The starting design is an antibody Fv that sits across two stretches of its target, a beta/gamma crystallin 'Greek key' domain-containing protein from Aspergillus. All structures and binding effects here are computational predictions, with no experimental measurements behind them.

Target: MYTFRALSLLSTLLLVGLSGASTTTIGIETEEGSRSVQVPLNECHQLGEFEVYGVFISKTCRLFTGVGCTGRTTLLQAGQHSSSEAVYIDSLFCYP

Starting design: VH: QITLKESGPTLVKPTQTLTLTCTVSGFSLTDRGVHWIRQPPGKALEWLGVIKKSGSTAYNAAFMSRLTITKDNSKNQVVLTMNNMDPVDTATYYCARRDKGSYSFDYWGQGTLVTVSS VL: DIQMTQSPSSLSASVGDRVTITCKASQDINKYLAWYQQKPGKAPKLLIYDASSRATGVPDRFSGSGYGTDFTFTISSLQPEDIATYFCQQSFNSRSTFGQGTKLEIK

In silico complex, binder last:
């Protein structure tokens, strides 16, 4: 929590605007191993061409097959999700 | 001991097809995939593609129209085929194994220089 | 593709000097960056993985740091045998992209 004070260099740390988590960590499982990835909330994030067999998410996220949150999409609630066949993912959007 | 070794022709004419073989030892192709990576003289490494333990492949988009990777698990061999070679494809070609945890390449073959010229 | 931009392209230093090389990714790759040493005529050798972890058998003078898009590789006290080209590699996803390399020479 930060307060409104303009009088010091620490005032940038005291500005209004910092709140709860601005990122979420997702788990990604691929044929070659797994990844733990920190992604920003409430914006499109590039993953860069994953072929995934599973994801673990702690927020609602929409996964996309194309760059910049384009192409086919899948909306997933928080939890563990898996697939017997690889799913191609290139970007995602996670909600607060 | 884990080893990978590339073999095949060192000189190819423009438009011809390159075929390189990676022979592996110390691990099974049913347990780990093998990657192909090349390095033009004096330039950066370029990842070409992978054949996974399952036999499925993934390729660098820049090369996927002319690149095929296959394997024979019983012979411990992975084969790179690249069509329509051009002088700009002159490079040292490596096969390598990726570490599952880090996704870095911890085992590499010696590499083989392939020259494409008339 | 994730572009990796490395600087400087070449570097000359004396034995005992501290050497620093940087690598910048075109997108956030978290900690997932590796550093390699390549001597002339040889395959690359992995030195650092996950931005800061030394591979087995790598001397303590080699280190790495960074997160997100900006990464640094350091040789704390340059030795004669460290003459090589050094490359970064994004190890974030299945497609691997490499920096263009930094050629390191001893004065």
């Amino acid at each position: 929590m930060y307060t409104f004070r303009a009088l010091s260099l620490l005032s940038t740390l005291l500005l209004v605007g910092l709140s709860g988590a601005s990122t979420t960590t997702i788990g990604i499982e691929t044929e070659e191993g797994s990844r733990s990835v920190q992604v920003p909330l409430n914006e499109c994030h590039q993953l860069g061409e994953f072929e995934v067999y599973g994801v673990f998410i702690s927020k609602t996220c929409r996964l996309f097959t194309g760059v910049g949150c384009t192409g086919r999409t899948t909306l997933l609630q928080a939890g563990q999700h898996s697939s017997s066949e690889a799913v191609y993912i290139d970007s995602l959007f996670c909600y607060p | 001991q884990i080893t990978l070794k590339e073999s095949g022709p060192t000189l190819v004419k423009p438009t011809q097809t390159l075929t390189l073989t990676c022979t592996v030892s110390g691990f099974s192709l049913t347990d780990r995939g093998v990657h192909w990576i090349r390095q033009p003289p004096g330039k950066a490494l370029e990842w070409l593609g992978v054949i996974k333990k399952s036999g499925s492949t993934a390729y660098n988009a820049a090369f996927m129209s002319r690149l095929t990777i296959t394997k024979d698990n019983s012979k411990n061999q992975v084969v790179l085929t690249m069509n329509n070679m051009d002088p700009v494809d002159t490079a040292t070609y490596y096969c390598a194994r990726r570490d599952k945890g880090s996704y870095s390449f911890d085992y590499w073959g010696q590499g083989t220089l392939v020259t494409v010229s008339s | 593709d994730i572009q990796m931009t490395q600087s400087p392209s070449s570097l000359s230093a004396s034995v005992g000097d501290r050497v620093t090389i940087t690598c910048k990714a075109s997108q956030d790759i978290n900690k997932y960056l590796a550093w390699y040493q390549q001597k002339p005529g040889k395959a690359p050798k992995l030195l650092i993985y996950d931005a800061s972890s030394r591979a087995t058998g790598v001397p303590d003078r080699f280190s790495g740091s960074g997160y997100g898009t900006d990464f640094t590789f350091t040789i704390s006290s340059l030795q004669p045998e460290d003459i090589a080209t050094y490359f970064c590699q994004q190890s974030f996803n299945s497609r691997s992209t490499f920096g263009q390399g930094t050629k390191l020479e001893i004065k």

Numbering is sequential along each chain. The heavy chain covers an acidic target loop, with Lys52, Lys53 and Ser54 against target Glu31, and His35 and Arg98 bonding to target Glu32. Both CDR3 loops meet target Arg35 on the adjoining strand. The light chain follows that strand to Gln38 and reaches a second target loop at Gln46 to Gly48.

## Heavy-chain S102F

The S102F mutant scores far below the starting design. Ser102 in CDR-H3 hydrogen-bonds to target Arg35 through its backbone. Phenylalanine may be too bulky here, but the mutant has no reliable placement on the target to confirm this.

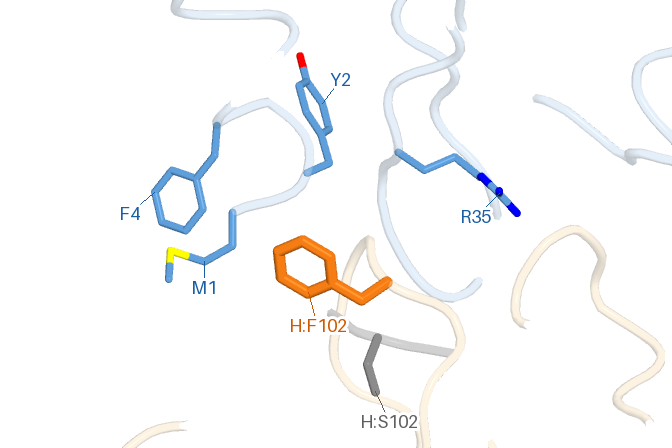
Heavy-chain S102F near target Tyr2, Phe4 and Arg35, with the old side chain gray, the new one orange and target residues blue. Throughout, dashed lines are the polar contacts of just the one model drawn; the discussion ignores those that don't recur across predictions.

## Heavy-chain S102D, light-chain S94R and R95L

Predicted affinity decreases when heavy-chain S102D joins light-chain S94R and R95L. Of the three original residues, only Ser102 has a steady target contact at this stage. The mutant's pose is uncertain, so the cause stays open.

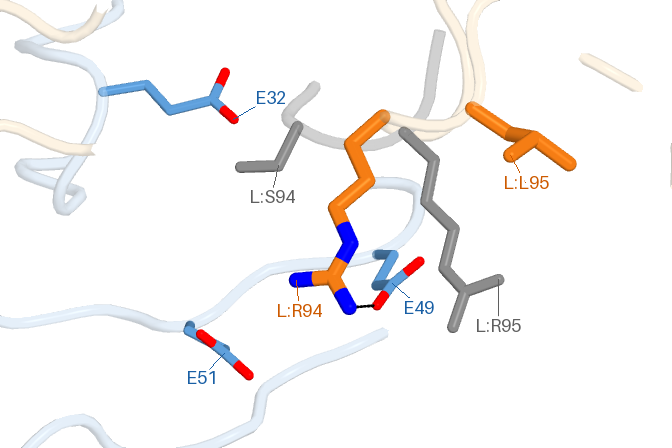
Light-chain S94R and R95L with target Glu32, Glu49 and Glu51.

## Heavy-chain A58Y

With A58Y, computed binding goes up, and this mutant becomes the current lead. Alanine at this CDR-H2 position makes no lasting contact, whereas tyrosine reaches far enough to hydrogen-bond to target Glu49 and rest against Glu51. Light-chain Ser94 also gains bonds to the backbone of both glutamates, although heavy-chain Tyr103 loses its packing against target Glu32. The gain probably comes from engaging this second acidic patch more fully.

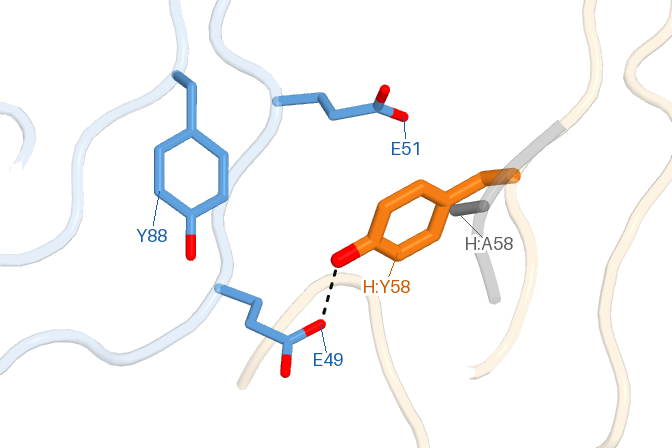
Heavy-chain A58Y with target Glu49, Glu51 and Tyr88.

## Light-chain S91Q

The S91Q swap in CDR-L3 scores below the current lead. The backbone bond to target Arg35 survives, but the pose shifts. Despite some new contacts, heavy-chain Ser54 loses its bonds to target Glu31, and heavy-chain Tyr58 its bond to target Glu49. The longer side chain seems to fit only by displacing the antibody.

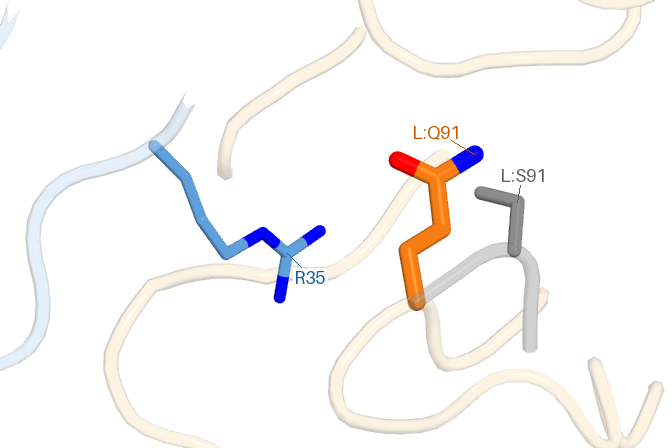
Light-chain S91Q beside target Arg35.

## Heavy-chain Y58N, light-chain N93H

Pairing heavy-chain Y58N with light-chain N93H sends computed binding sharply down. In the current lead, Tyr58 contacts target Glu49 and Glu51, while Asn93 lies against target Glu49 and Phe50. Losing tyrosine's reach plausibly contributes, but no dependable pose emerges and the two effects cannot be separated.

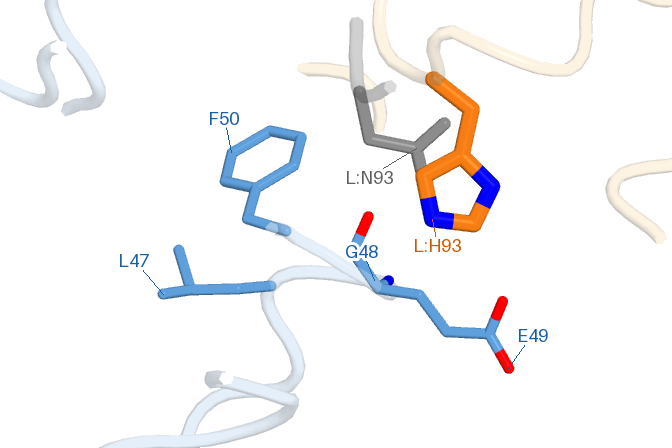
Light-chain N93H with target Leu47 to Phe50.

## Heavy-chain S56I, light-chain Y32M and R95W

The mutant carrying heavy-chain S56I with light-chain Y32M and R95W scores far below the current lead. In that lead, Ser56 hydrogen-bonds to target Glu31, Tyr32 bonds to the backbone of target Ser36, and Arg95 forms a salt bridge with target Glu49. The new contacts are unresolved, but more hydrophobic side chains are likely poor substitutes for these polar partners.

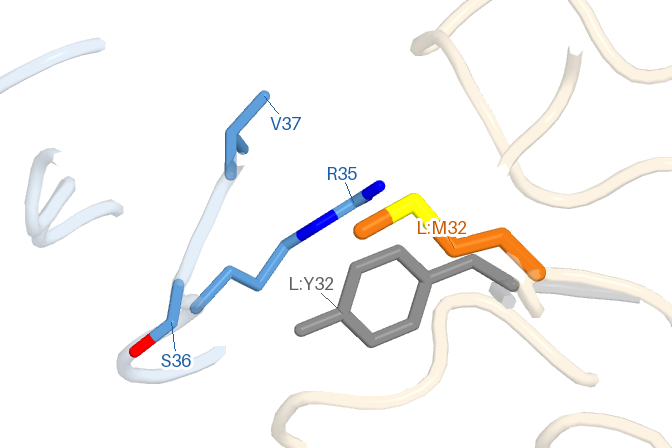
Light-chain Y32M with target Arg35, Ser36 and Val37.

## Light-chain Y32F

Predicted affinity decreases steeply with Y32F alone. This CDR-L1 tyrosine lies against target Arg35 and hydrogen-bonds to the backbone of target Ser36. Phenylalanine lacks only the hydroxyl, yet the mutant cannot be placed with confidence, which suggests that this bond is an important anchor.

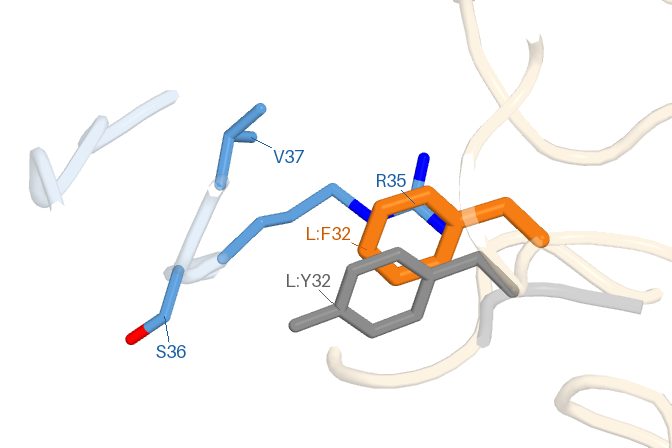
Light-chain Y32F with target Arg35, Ser36 and Val37.

## Heavy-chain S102E, light-chain N30I

Computed binding goes far down with heavy-chain S102E plus light-chain N30I. Isoleucine cannot reproduce the side-chain bond from Asn30 to the backbone of target Gln38. Glutamate adds bulk and charge where the Ser102 backbone meets target Arg35. With the pose in doubt, either swap could be responsible.

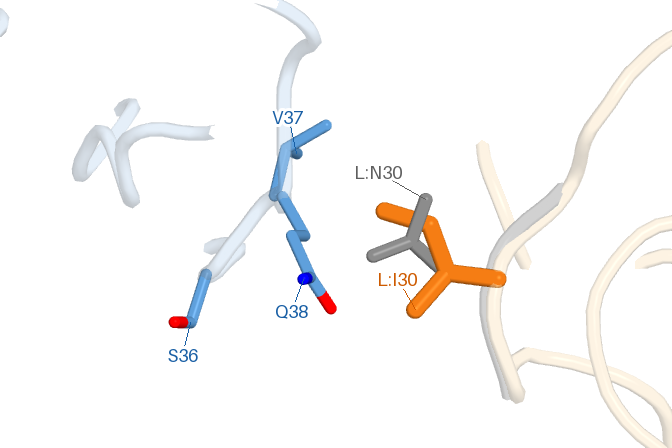
Light-chain N30I, overlaid on the earlier design's pose, with target Ser36, Val37 and Gln38.

## Light-chain S91Y, F92V and S94V

Together, S91Y, F92V and S94V score far below the current lead. The original CDR-L3 residues use their backbones to bond to target Arg35 and Glu49, and Phe92 covers target Val37, Leu47 and Phe50. Crowding at 91 and lost packing at 92 are plausible causes, though there is no trustworthy structure to check.

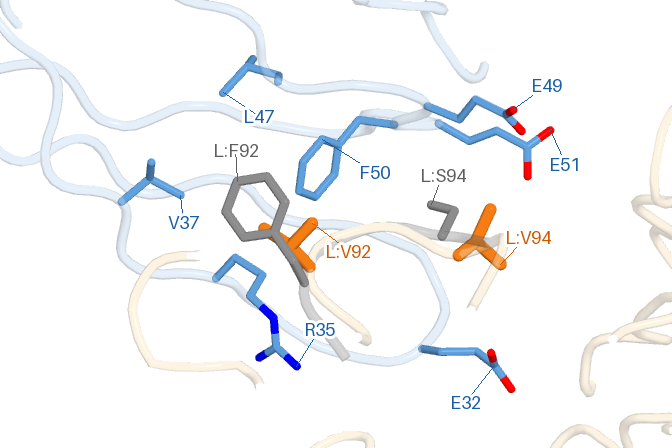
Light-chain F92V and S94V, overlaid on the earlier design's pose, with target Arg35, Val37, Leu47, Glu49 and Phe50.

## Heavy-chain H35K, K100N and Y103S

Combining H35K, K100N and Y103S greatly decreases predicted affinity. His35 and Lys100 contact target Glu32 in the current lead, while Tyr103 spans target Thr30, Gly33 and Arg35. The mutant finds no clear binding position, perhaps because so much of the hold on this loop changes at once.

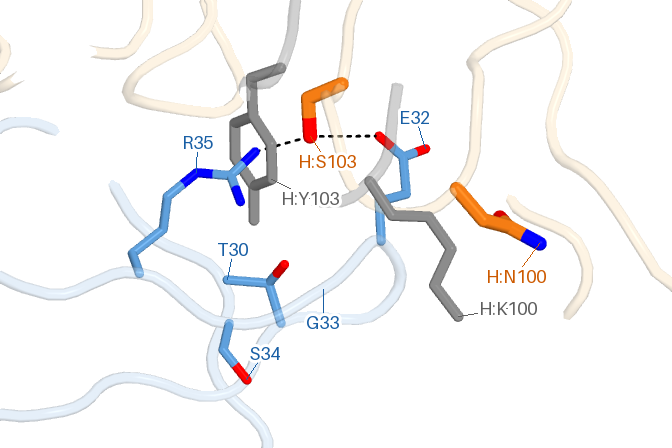
Heavy-chain Y103S and K100N with target Thr30, Glu32, Gly33 and Arg35.

## Heavy-chain G33R and S56E, light-chain Y32E

Heavy-chain G33R and S56E with light-chain Y32E bring computed binding down heavily. Gly33 only grazes target Glu32, and arginine may not fit there. Glu56 could repel target Glu31, and Y32E removes the ring that lies against target Arg35. These remain guesses, since the modelled pose is unreliable.

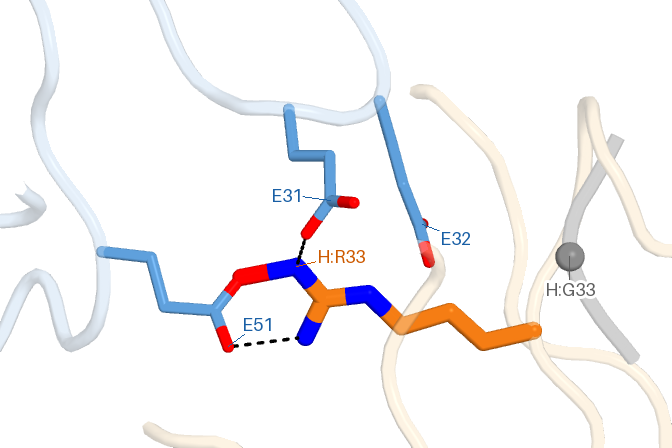
Heavy-chain G33R with target Glu31, Glu32 and Glu51.

## Light-chain F92S

On its own, F92S scores below the current lead. Serine merely brushes target Arg35 and Glu49, giving up the backbone bond to Arg35 and the packing against Val37, Leu47 and Phe50. Heavy-chain contacts rearrange too, with Tyr58 moving from target Glu49 to Phe50. The hydrophobic patch appears to need a large nonpolar partner.

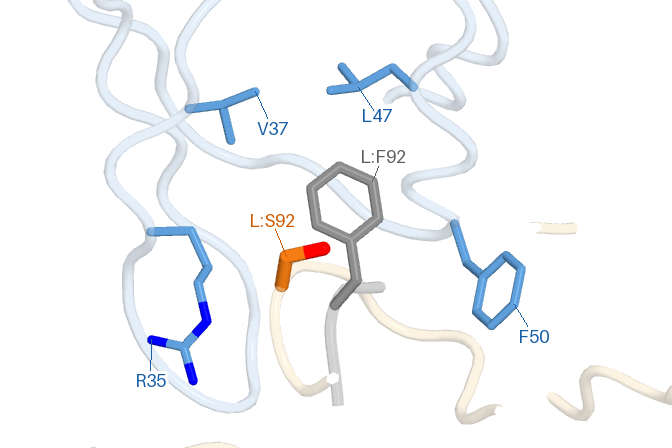
Light-chain F92S with target Arg35, Val37, Leu47 and Phe50.

## Heavy-chain G33K and K100S, light-chain R95G

Predicted affinity decreases sharply for heavy-chain G33K and K100S with light-chain R95G. The swaps add bulk beside target Glu32, shorten a side chain that rests on it, and remove the salt bridge to target Glu49. No convincing pose shows which matters most.

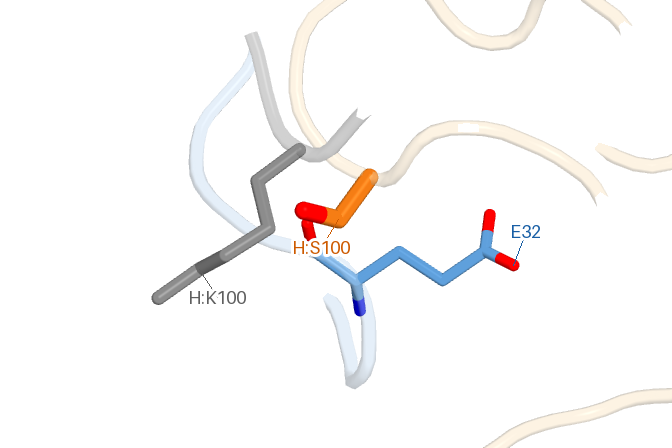
Heavy-chain K100S beside target Glu32.

## Heavy-chain K100Y and Y103F

The mutant with K100Y and Y103F scores far above the current lead and replaces it. Lys100 lies against target Glu32 alone, whereas Tyr100 also covers Gly33. Phe103 gives up the hydrogen bond to target Thr30 but packs against Thr30 and Glu32 as well as Gly33 and Arg35. Heavy-chain Lys53 adds a backbone bond to target Glu31.

Glycine leaves the target backbone exposed, which may make this loop a good surface for flat rings. Neither swap is tested alone, so the credit belongs to the pair.

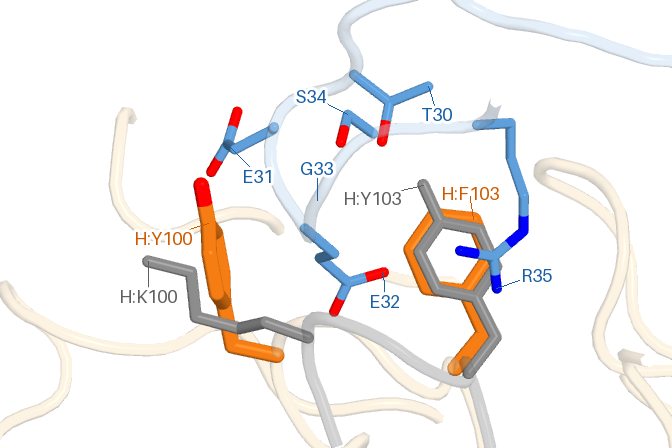
Heavy-chain Y103F and K100Y with target Thr30 to Arg35.

## Heavy-chain F103Y, light-chain N30E and S91A

Computed binding goes up with heavy-chain F103Y plus light-chain N30E and S91A, and all three are kept. Tyr103 retains the ring's packing and adds hydrogen bonds to target Thr30 and the Gly33 backbone. Asn30 has no steady contact in the preceding lead, while Glu30 lies against target Val37 and Gln38 and bonds to the Gln38 backbone. Ala91 preserves the backbone bond to target Arg35. The added contacts may explain the gain, but individual contributions are unknown.

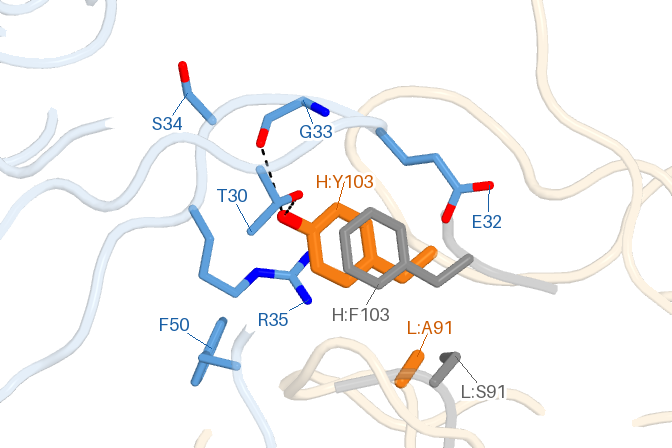
Heavy-chain F103Y and light-chain S91A with target Thr30, Glu32, Gly33, Arg35 and Phe50.

## Light-chain F92V and R95H

With F92V and R95H, the mutant scores far below the current lead. Val92 keeps the backbone bond to target Arg35 but no longer covers the hydrophobic patch. His95 loses the salt bridge to target Glu49 and only skims Gly48 and Phe50. The heavy chain gains packing against target Phe50, apparently too little to compensate, while its Tyr58 and Tyr103 both lose contacts.

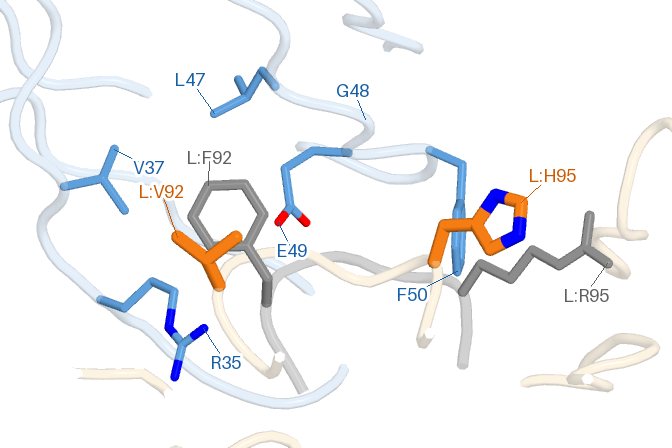
Light-chain F92V and R95H with target Arg35, Val37 and Leu47 to Phe50.

## What the target favors

The best design overall carries heavy-chain A58Y and K100Y and light-chain N30E and S91A, with heavy-chain 103 back at tyrosine. It scores far above the start, and its interface is predicted with confidence.

Final design: VH: QITLKESGPTLVKPTQTLTLTCTVSGFSLTDRGVHWIRQPPGKALEWLGVIKKSGSTYYNAAFMSRLTITKDNSKNQVVLTMNNMDPVDTATYYCARRDYGSYSFDYWGQGTLVTVSS VL: DIQMTQSPSSLSASVGDRVTITCKASQDIEKYLAWYQQKPGKAPKLLIYDASSRATGVPDRFSGSGYGTDFTFTISSLQPEDIATYFCQQAFNSRSTFGQGTKLEIK

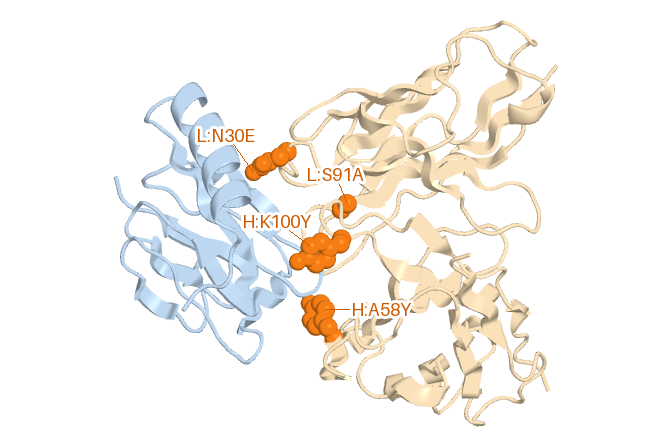
The final complex, with the target pale blue, the binder pale orange and side chains that differ from the start as orange spheres.

Around target Thr30 to Gly33, the predictions favor aromatic rings at heavy-chain 100 and 103, with heavy-chain His35 and Arg98 retained as polar partners for target Glu32. At target Glu49 and Glu51, they favor the reach and hydroxyl of heavy-chain Tyr58, alongside positive charges from heavy-chain Lys52 and light-chain Arg95.

Along the target strand, the preferred light-chain residues are Tyr32, with its hydroxyl, and Phe92, whose ring covers target Val37, Leu47 and Phe50. A small residue at light-chain 91 and a hydrogen-bonding one at light-chain 30 also appear to suit the site.

The predictions argue against removing the light-chain Tyr32 hydroxyl, shrinking light-chain 92, or enlarging light-chain 91 or heavy-chain 102, each on the evidence of a single swap. The last two show that side-chain size can matter even where the contact runs through the backbone. Replacing light-chain Arg95 also looks unfavorable, though that evidence comes only from combined swaps.